Engineer: The target is a Tn5 transposase dimerisation domain-containing protein from the Terrabacteria group, possibly just one domain of it. The site is a mostly helical surface, and the binder is a nanobody.

Target sequence: MRPEQPCSIALETDEWQALAAVHLQTTHLPRTPPSLRDAMRWIGQLGGFLARTGDGDPGVKVLWQGFQRLHNLTIMWRLARGT

Starting nanobody: QVQLQESGGGLVQAGGSLRLSCAASERIDLRYIIGWFRQGPGKEREFAAAIFLLGDTTYYADSVKGRFTISRDNDKNTVYLQMNSLKPDDTAVYYCAALKLPRSGYYSDPRSYSYWGQGTQVTVSS

A model of the two together, with the target as the first chain:
Amino acid sequence: MRPEQPCSIALETDEWQALAAVHLQTTHLPRTPPSLRDAMRWIGQLGGFLARTGDGDPGVKVLWQGFQRLHNLTIMWRLARGT
Amino acid sequence: QVQLQESGGGLVQAGGSLRLSCAASERIDLRYIIGWFRQGPGKEREFAAAIFLLGDTTYYADSVKGRFTISRDNDKNTVYLQMNSLKPDDTAVYYCAALKLPRSGYYSDPRSYSYWGQGTQVTVSS
């Protein structure tokens, strides 16, 4: 797995946009997707990962929770944008 | 729909080793967890090991830690379970299974997995 690659290798456009919008607290999104490492850490933060200096990468427990929350955020993101 | 096929089971003496393979019918998305479960005679299906493909993070049941190693080969869409220091209590049908996040439940719960192989028999003689 290559953490420097764009997160679009694992996330759909709507998913990483919703993730970025929540993490950055703005709908003025970057034009390019964040790296996979950043996206995984942001998803982990949705699930309770503290991301302190020296914490490393999030574990499966917080990623499990974070993906659940991202799913719900992505649903709302889609509704707000195109319905 | 992901189709999974286990192979590599057989008869082995206690202390021996086997390597099981779980081949997927198509490239497995990085958001999948691939798990190995086993069901011994008269027992319920129990968790043995899992790999979360995003980051290659691995998890093991206490009963197999230090003896079993889960790994994968990206080029072959295959996950492996290397089983060393086998004991008669390891005798079981071994199943590979896949779940894609997000999913309710937990990686050690067989009910969280959507796709299952047909199983491969491992028999460890004393």

How do they meet?

Analyst: Every structure and change in binding here is a prediction, with nothing measured. Numbering is sequential along each chain, without an antibody scheme. The binder's CDR1 loop reaches target Ile9, Ala10 and Glu15, CDR2 covers Leu36, Met40, Val60 and Leu63, and CDR3 gathers around Trp64 and Phe67. Each mutant is built on and compared with the reference, the best design so far.

Engineer: Is Arg103Phe expected to increase affinity?

Analyst: No, a decrease is expected. Arg103 in CDR3 lies against target Trp64, and its backbone hydrogen-bonds to Trp64 and Gln68. A rigid ring may fit poorly where that flexible side chain sits, but the mutant cannot be placed reliably on the target.

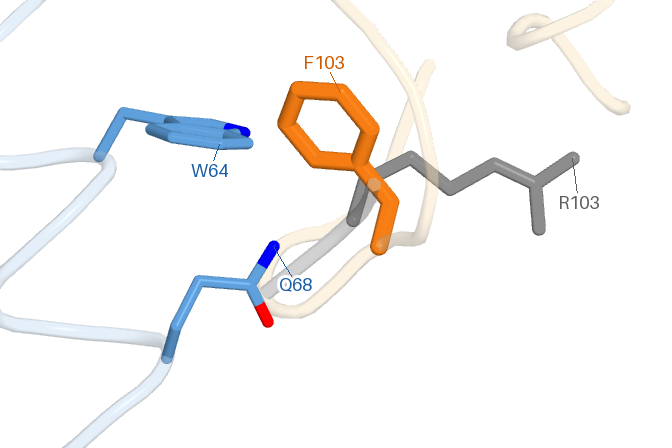
Arg103Phe, with the old side chain gray, the new one orange, and target Trp64 and Gln68 blue. Dashes in these pictures mark polar contacts in a single prediction; a bond that most other predictions lack is treated as absent in the text.

Engineer: Would I regret ordering Phe52Asp + Gly55Leu + Arg111Ser?

Analyst: Probably; predicted binding gets worse. In CDR2, Phe52 rests on target Val60 and Leu63 and Gly55 grazes Met1, while binder Arg111 has no consistent contact. Putting a charge against hydrophobic residues is a plausible cost, though the new complex is uncertain and the swaps are not separated.

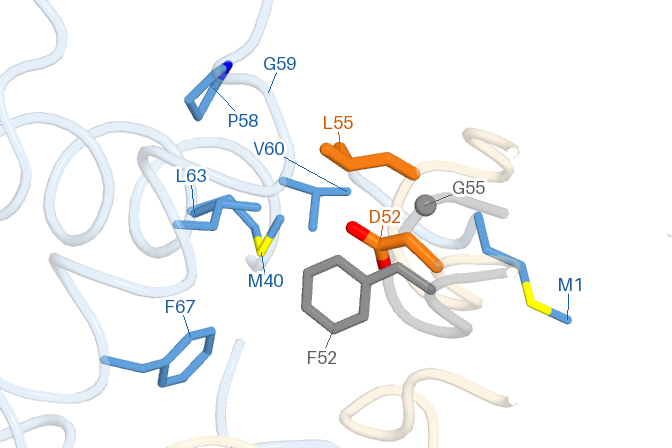
Gly55Leu and Phe52Asp near target Met1, Met40, Val60 and Leu63.

Engineer: True or false: Asp56Tyr and the reference bind about equally.

Analyst: False; the mutant is predicted to bind worse. Asp56 in CDR2 only brushes target Met1, and there is no dependable placement with tyrosine, so the contacts don't explain the loss.

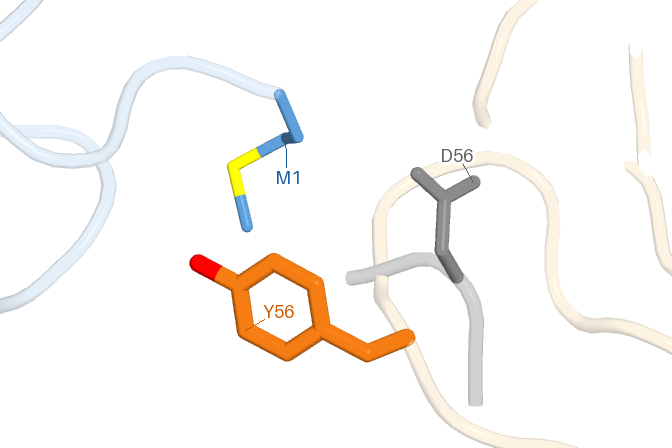
Asp56Tyr overlaid on the reference complex, beside target Met1.

Engineer: Should Tyr59Arg + Pro102Val + Tyr106Phe raise affinity?

Analyst: No, it is expected to fall. Binder Tyr59 touches target Val60 and hydrogen-bonds to its backbone, Pro102 nestles against target Phe67, Gln68 and His71, and Tyr106 meets target Lys61. The new contacts are unresolved. Losing the ring at 59 or proline's rigidity could matter, but no single swap can be blamed.

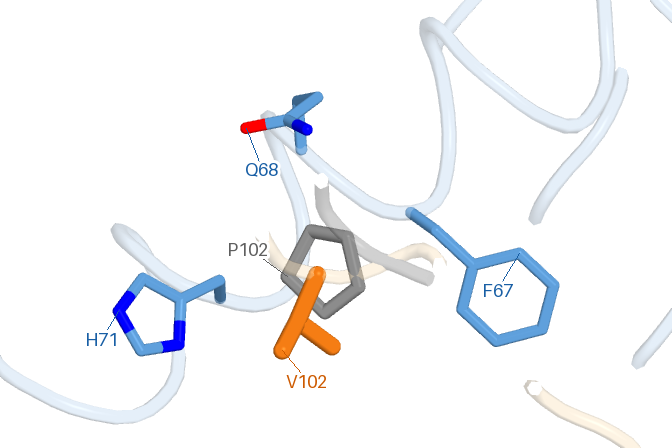
Pro102Val with target Phe67, Gln68 and His71.

Engineer: Is Ser104Leu + Tyr106Glu + Tyr107Val an order I'd regret?

Analyst: Probably, as modelled binding weakens. In CDR3, Ser104 skims target Trp64 and Gln68, while the tyrosines cover Lys61 and Val60. Glutamate could in principle pair with that lysine, but no trustworthy arrangement emerges. The loop may miss its aromatic surface.

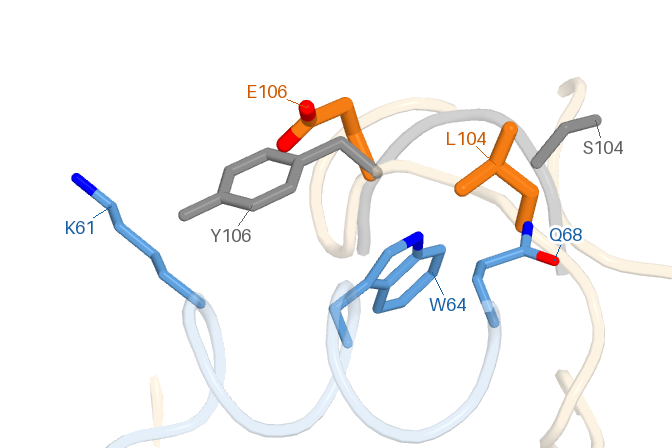
Ser104Leu and Tyr106Glu overlaid on the reference complex, with target Lys61, Trp64 and Gln68.

Engineer: Claim: Leu54Asp binds about as well as the reference. True?

Analyst: False; it is computed to bind worse. Leu54 in CDR2 sits against target Leu36, Met40 and Phe67. The mutant's position is unclear, but burying aspartate there would strip water from a charge with nothing to compensate.

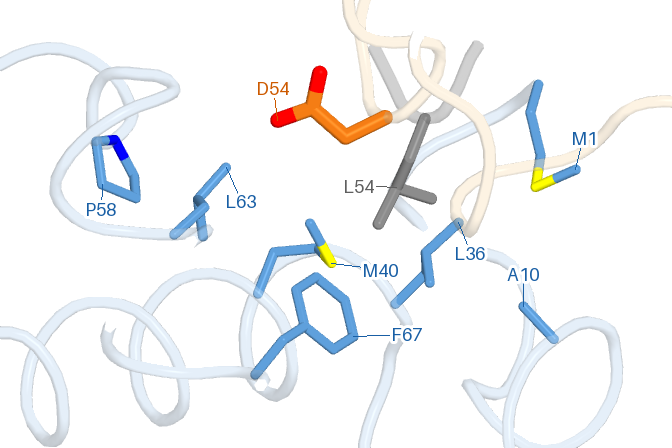
Leu54Asp among target Leu36, Met40 and Phe67.

Engineer: Is Leu54Val expected to increase affinity?

Analyst: Yes, a large increase is expected, and this becomes the reference. Valine keeps target Met40 and Phe67 but lets go of Leu36. Elsewhere, binder Arg31 gains a hydrogen bond to the target's Ala10 backbone, Phe52 reaches target Trp64, and Thr57 meets target Gly59. The hydrogen bonds from binder Tyr59 to Val60 and Arg103 to Trp64 go, as does Tyr106's contact with Lys61. A smaller, still hydrophobic side chain may let the whole binder settle differently.

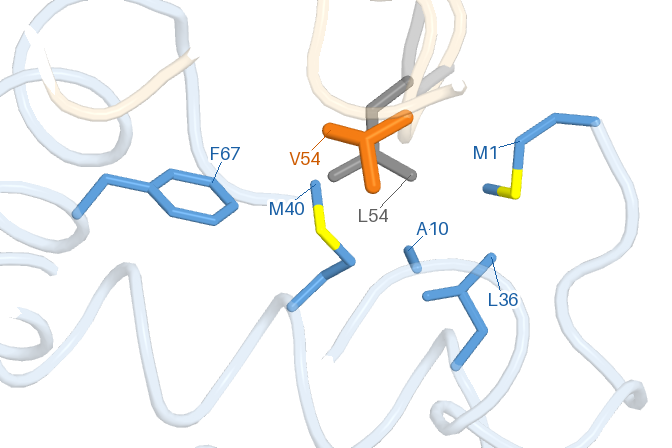
Leu54Val with target Ala10, Leu36, Met40 and Phe67.

Engineer: Would I regret Ile33Leu + Asp56Glu + Tyr107Asp?

Analyst: Probably; predicted binding is far worse. In the reference, Ile33 of CDR1 touches target Trp64, Asp56 hydrogen-bonds to the target's Met1 backbone, and Tyr107 covers target Val60 and Trp64. The mutant finds no convincing fit. Replacing that ring with a charge is my main suspect, though the subtler swaps may contribute.

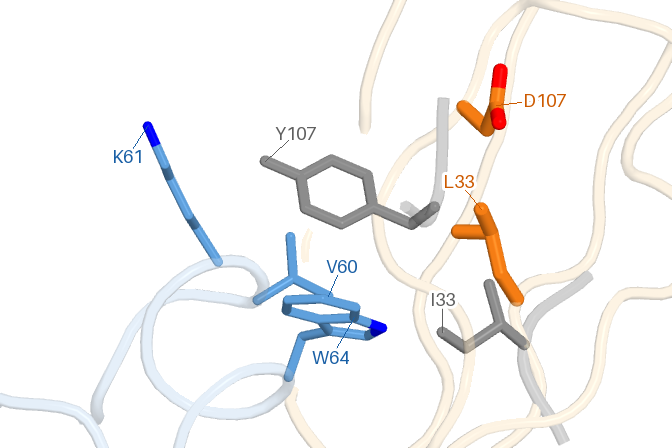
Tyr107Asp and Ile33Leu around target Val60, Lys61 and Trp64.

Engineer: Ile33Phe + Gly55Leu + Tyr106Phe leaves binding about the same. True or false?

Analyst: False; it is predicted to bind better, and all three swaps carry forward. Phe33 adds target Val60 to its Trp64 contact, Phe106 meets Lys61 as well as Trp64, and Leu55 only brushes Met1, Met40 and Leu63. Binder Val54 reaches target Leu36, and Arg103 regains its backbone bond to Trp64. Meanwhile binder Phe52 leaves Val60 and Leu63, and Arg31 loses its bond to Ala10. Fuller hydrophobic cover around Trp64 may explain the gain, which belongs to the set.

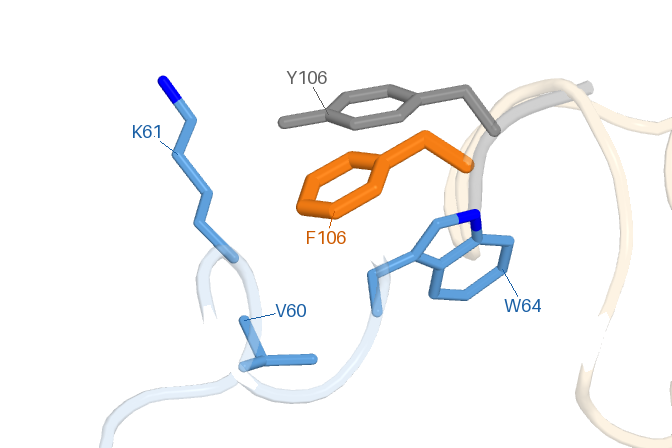
Tyr106Phe beside target Val60, Lys61 and Trp64.

Engineer: Should I expect higher affinity from Leu55Phe?

Analyst: No, expect a large decrease. Where leucine makes light contact, the ring presses on target Met40, Asp57 and Leu63, and binder Asp56 loses its hydrogen bond to the Met1 backbone. The extra bulk may displace CDR2, so closer contact need not mean a better fit.

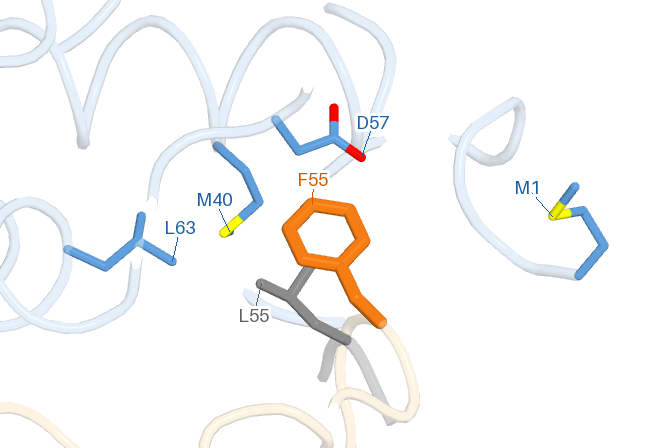
Leu55Phe with target Met1, Met40, Asp57 and Leu63.

Engineer: Binding-wise, would I regret Val54Leu + Ser104Gly?

Analyst: No, predicted binding improves, making this the reference. Leu54 keeps target Leu36 and Met40, adds Ala10, and hydrogen-bonds through its backbone to Arg2, which also forms a salt bridge with binder Asp56. Gly104 grazes target Trp64 just as serine does. Since valine wins in the starting design, either the preferred size at 54 depends on its neighbours, or glycine supplies the gain by freeing CDR3.

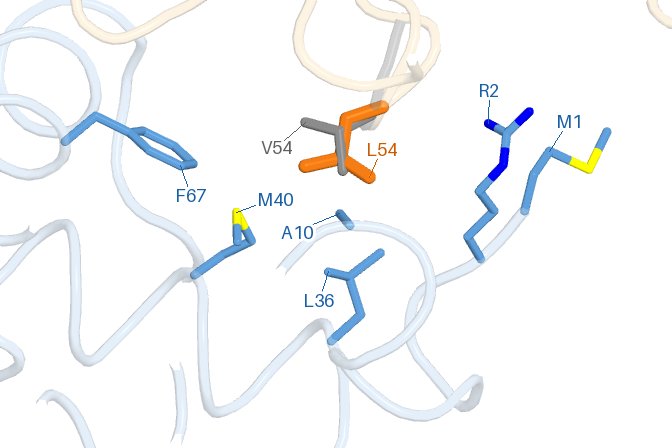
Val54Leu near target Arg2, Ala10, Leu36 and Met40.

Engineer: Claim: Ile34Val + Phe52Ser + Lys100Arg and the reference bind about equally.

Analyst: False; modelled binding is better, and the reference takes all three. None of these positions, one in each CDR, touches the target consistently before or after, so the effect looks indirect. Binder Leu30, Leu54 and Leu55 gain contact with target Ala10, Phe67 and Val60, respectively. Binder Arg31 stops leaning on Ala10, and the backbones of Leu53 and Leu54 release target Arg2. The loops may be seating their leucines better.

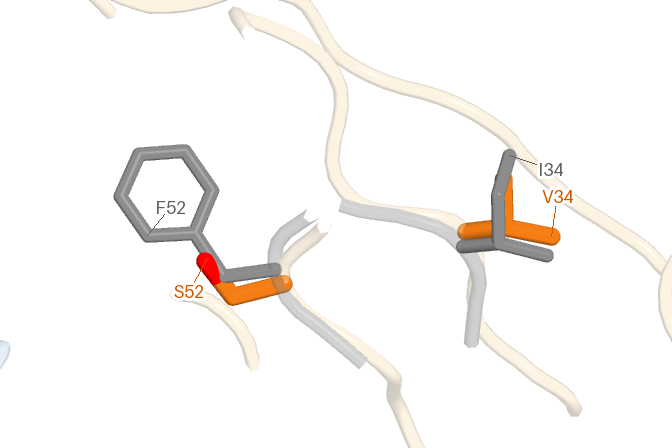
Phe52Ser and Ile34Val, with no target residue near enough to draw.

Engineer: Is Arg103Gln expected to increase affinity?

Analyst: No, essentially no change is expected, so the reference keeps arginine. Glutamine gives up packing against target Trp64, but retains the backbone hydrogen bond to it and adds one to Gln68. The positive charge appears dispensable, although phenylalanine's result suggests the position still prefers something flexible and polar.

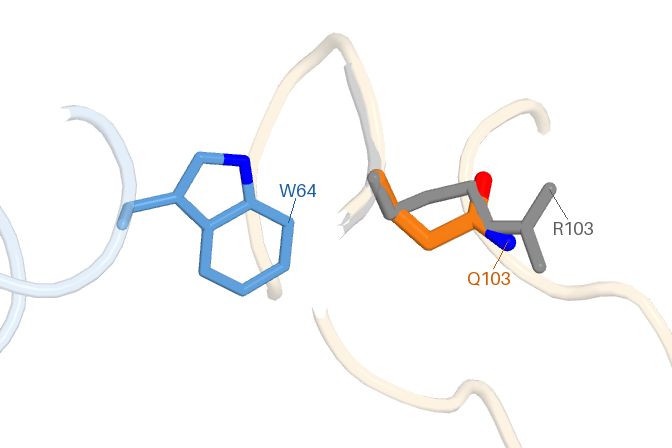
Arg103Gln beside target Trp64.

Engineer: Is Phe33Ile + Leu55Ile + Phe106Tyr something I'd regret ordering?

Analyst: Probably; computed binding drops sharply. Ile33 loses target Val60, and Ile55 trades Leu63 for Met40 and Gly59. Tyr106 only skims target Val60, Lys61 and Trp64, where phenylalanine sits snugly, and binder Tyr107 loses Trp64 too. This supports the value of the phenylalanines, without separating them from the swap at 55.

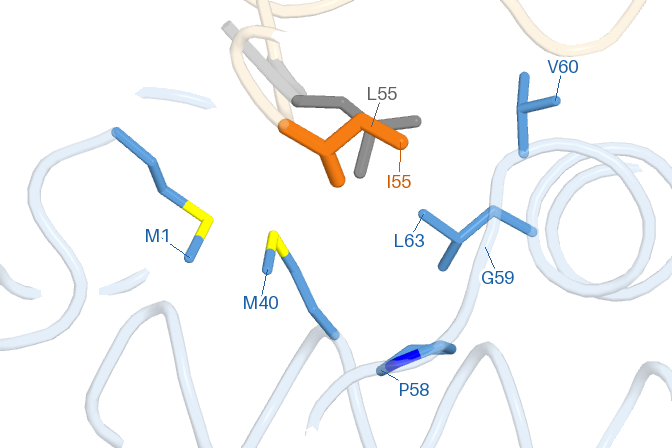
Leu55Ile among target Met40, Gly59, Val60 and Leu63.

Engineer: True or false: Leu30Ile + Tyr59Trp + Gly105Glu roughly matches the reference.

Analyst: False; it is predicted to bind far worse. Ile30 keeps target Ile9 and Ala10, and Trp59 keeps Val60. Glu105, however, loses glycine's backbone hydrogen bond to target Trp64 and only brushes it and Lys61. CDR3 rearranges: Gly104 now bonds to Trp64, Leu101 leaves target Trp64 and Phe67 for His71, and Pro102 exchanges Gln68 for Trp64. That points toward the swap at 105 without proving it.

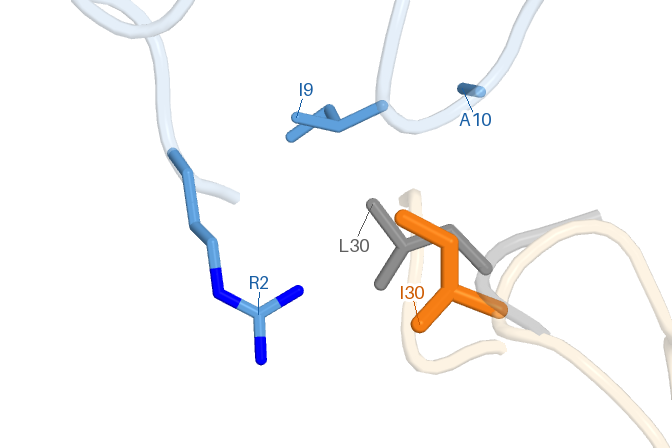
Leu30Ile with target Arg2, Ile9 and Ala10.

Engineer: Should Gly105Tyr + Phe106Asp increase affinity?

Analyst: No, a large decrease is expected. Tyr105 takes over Phe106's contacts with target Val60, Lys61 and Trp64 but lacks glycine's backbone bond, while Asp106 makes no lasting contact. Despite new hydrogen bonds elsewhere, binder Phe33 loses Trp64, Tyr59 loses Val60, and Arg31 loses its bond to Ala10. Moving the ring along the loop seems to disturb the surrounding fit.

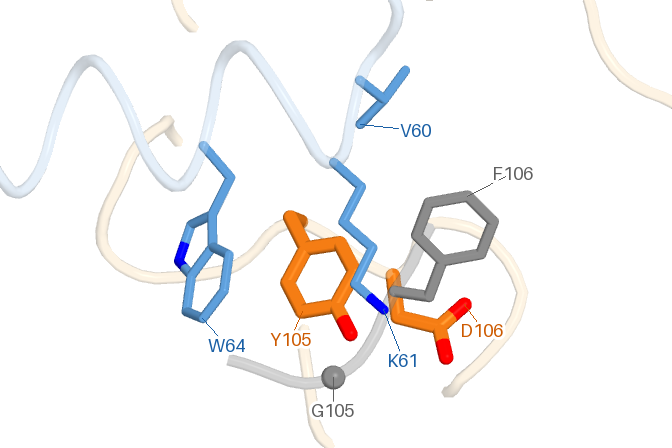
Gly105Tyr + Phe106Asp near target Val60, Lys61 and Trp64, with the old binder overlaid on the new complex.

Engineer: Would I regret ordering Leu30Gly?

Analyst: Probably; predicted binding gets worse. Leu30 in CDR1 covers target Ile9 and Ala10, whereas glycine merely grazes Met1. Binder Leu54 also loses target Leu36, though Asp56 gains a hydrogen bond to the Met1 backbone. The leucine likely anchors this edge of the interface.

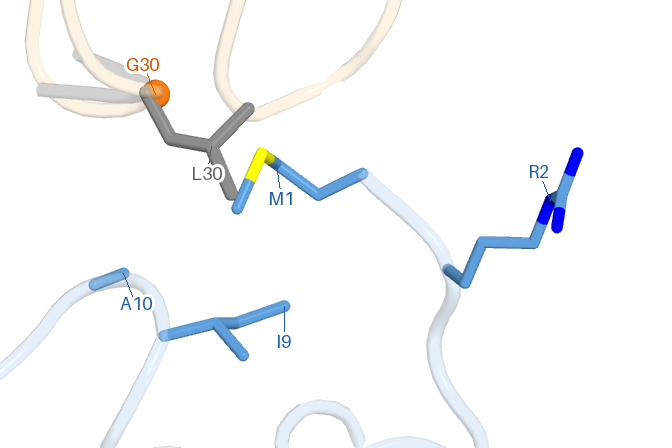
Leu30Gly near target Met1, Arg2, Ile9 and Ala10.

Engineer: Claim: Tyr59Arg + Pro102Arg + Tyr107Asn binds about like the reference.

Analyst: False; modelled binding is far worse. Both binder tyrosines rest on target Val60, Tyr107 also meets Trp64, and Pro102 fits against target Phe67, Gln68 and His71. The mutant's arrangement is too uncertain to read, but charged and polar replacements probably suit this largely hydrophobic surface poorly.

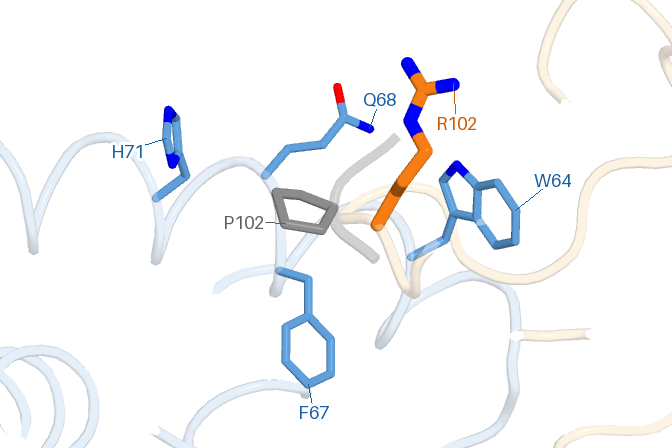
Pro102Arg overlaid on the reference complex, with target Trp64, Phe67, Gln68 and His71.

Engineer: Which design comes out best overall?

Analyst: The one carrying Ile33Phe + Ile34Val + Phe52Ser + Gly55Leu + Lys100Arg + Ser104Gly + Tyr106Phe, with position 54 back at leucine. It is predicted to bind far better than the start, and its interface is modelled with confidence.

Final sequence: QVQLQESGGGLVQAGGSLRLSCAASERIDLRYFVGWFRQGPGKEREFAAAISLLLDTTYYADSVKGRFTISRDNDKNTVYLQMNSLKPDDTAVYYCAALRLPRGGFYSDPRSYSYWGQGTQVTVSS

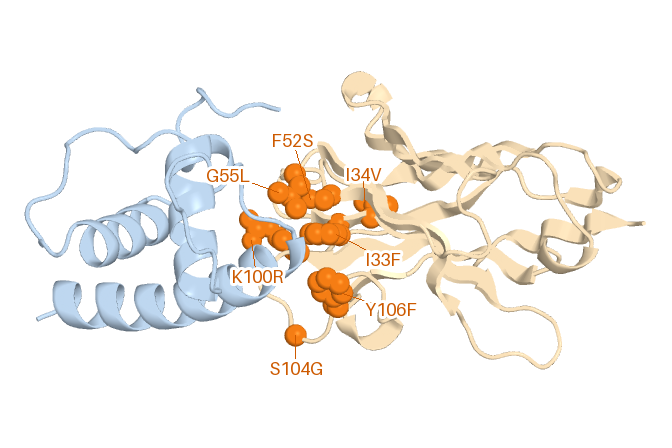
The whole final complex, with the target pale blue, the binder pale orange, and side chains that differ from the start as orange spheres.

Engineer: What does this target want from a binder?

Analyst: The predictions favor hydrophobic cover around target Val60, Trp64 and Phe67. The binder supplies it with aromatic rings at 33, 59, 106 and 107, alongside Leu99, Leu101 and Pro102. Backbone hydrogen bonds from 103 and 105 also hold Trp64, with arginine or glutamine suiting the first position and glycine the second.

They also favor aliphatic side chains nearby: binder Leu30 on target Ile9 and Ala10, leucine or valine at 54 against the Met40 patch, depending on context, and Leu55 on target Val60 and Leu63. Binder Arg31 adds a salt bridge to target Glu15, though no mutant tests it.

Single swaps argue against glycine at 30, aspartate at 54, phenylalanine at 55 or 103, and tyrosine at 56. Combined swaps argue, less directly, against giving 105 a side chain or putting charge at 59, 102, 106 or 107. Overall, the predictions favor nonpolar side chains sized to fit, on loops that keep their backbone close to target Trp64.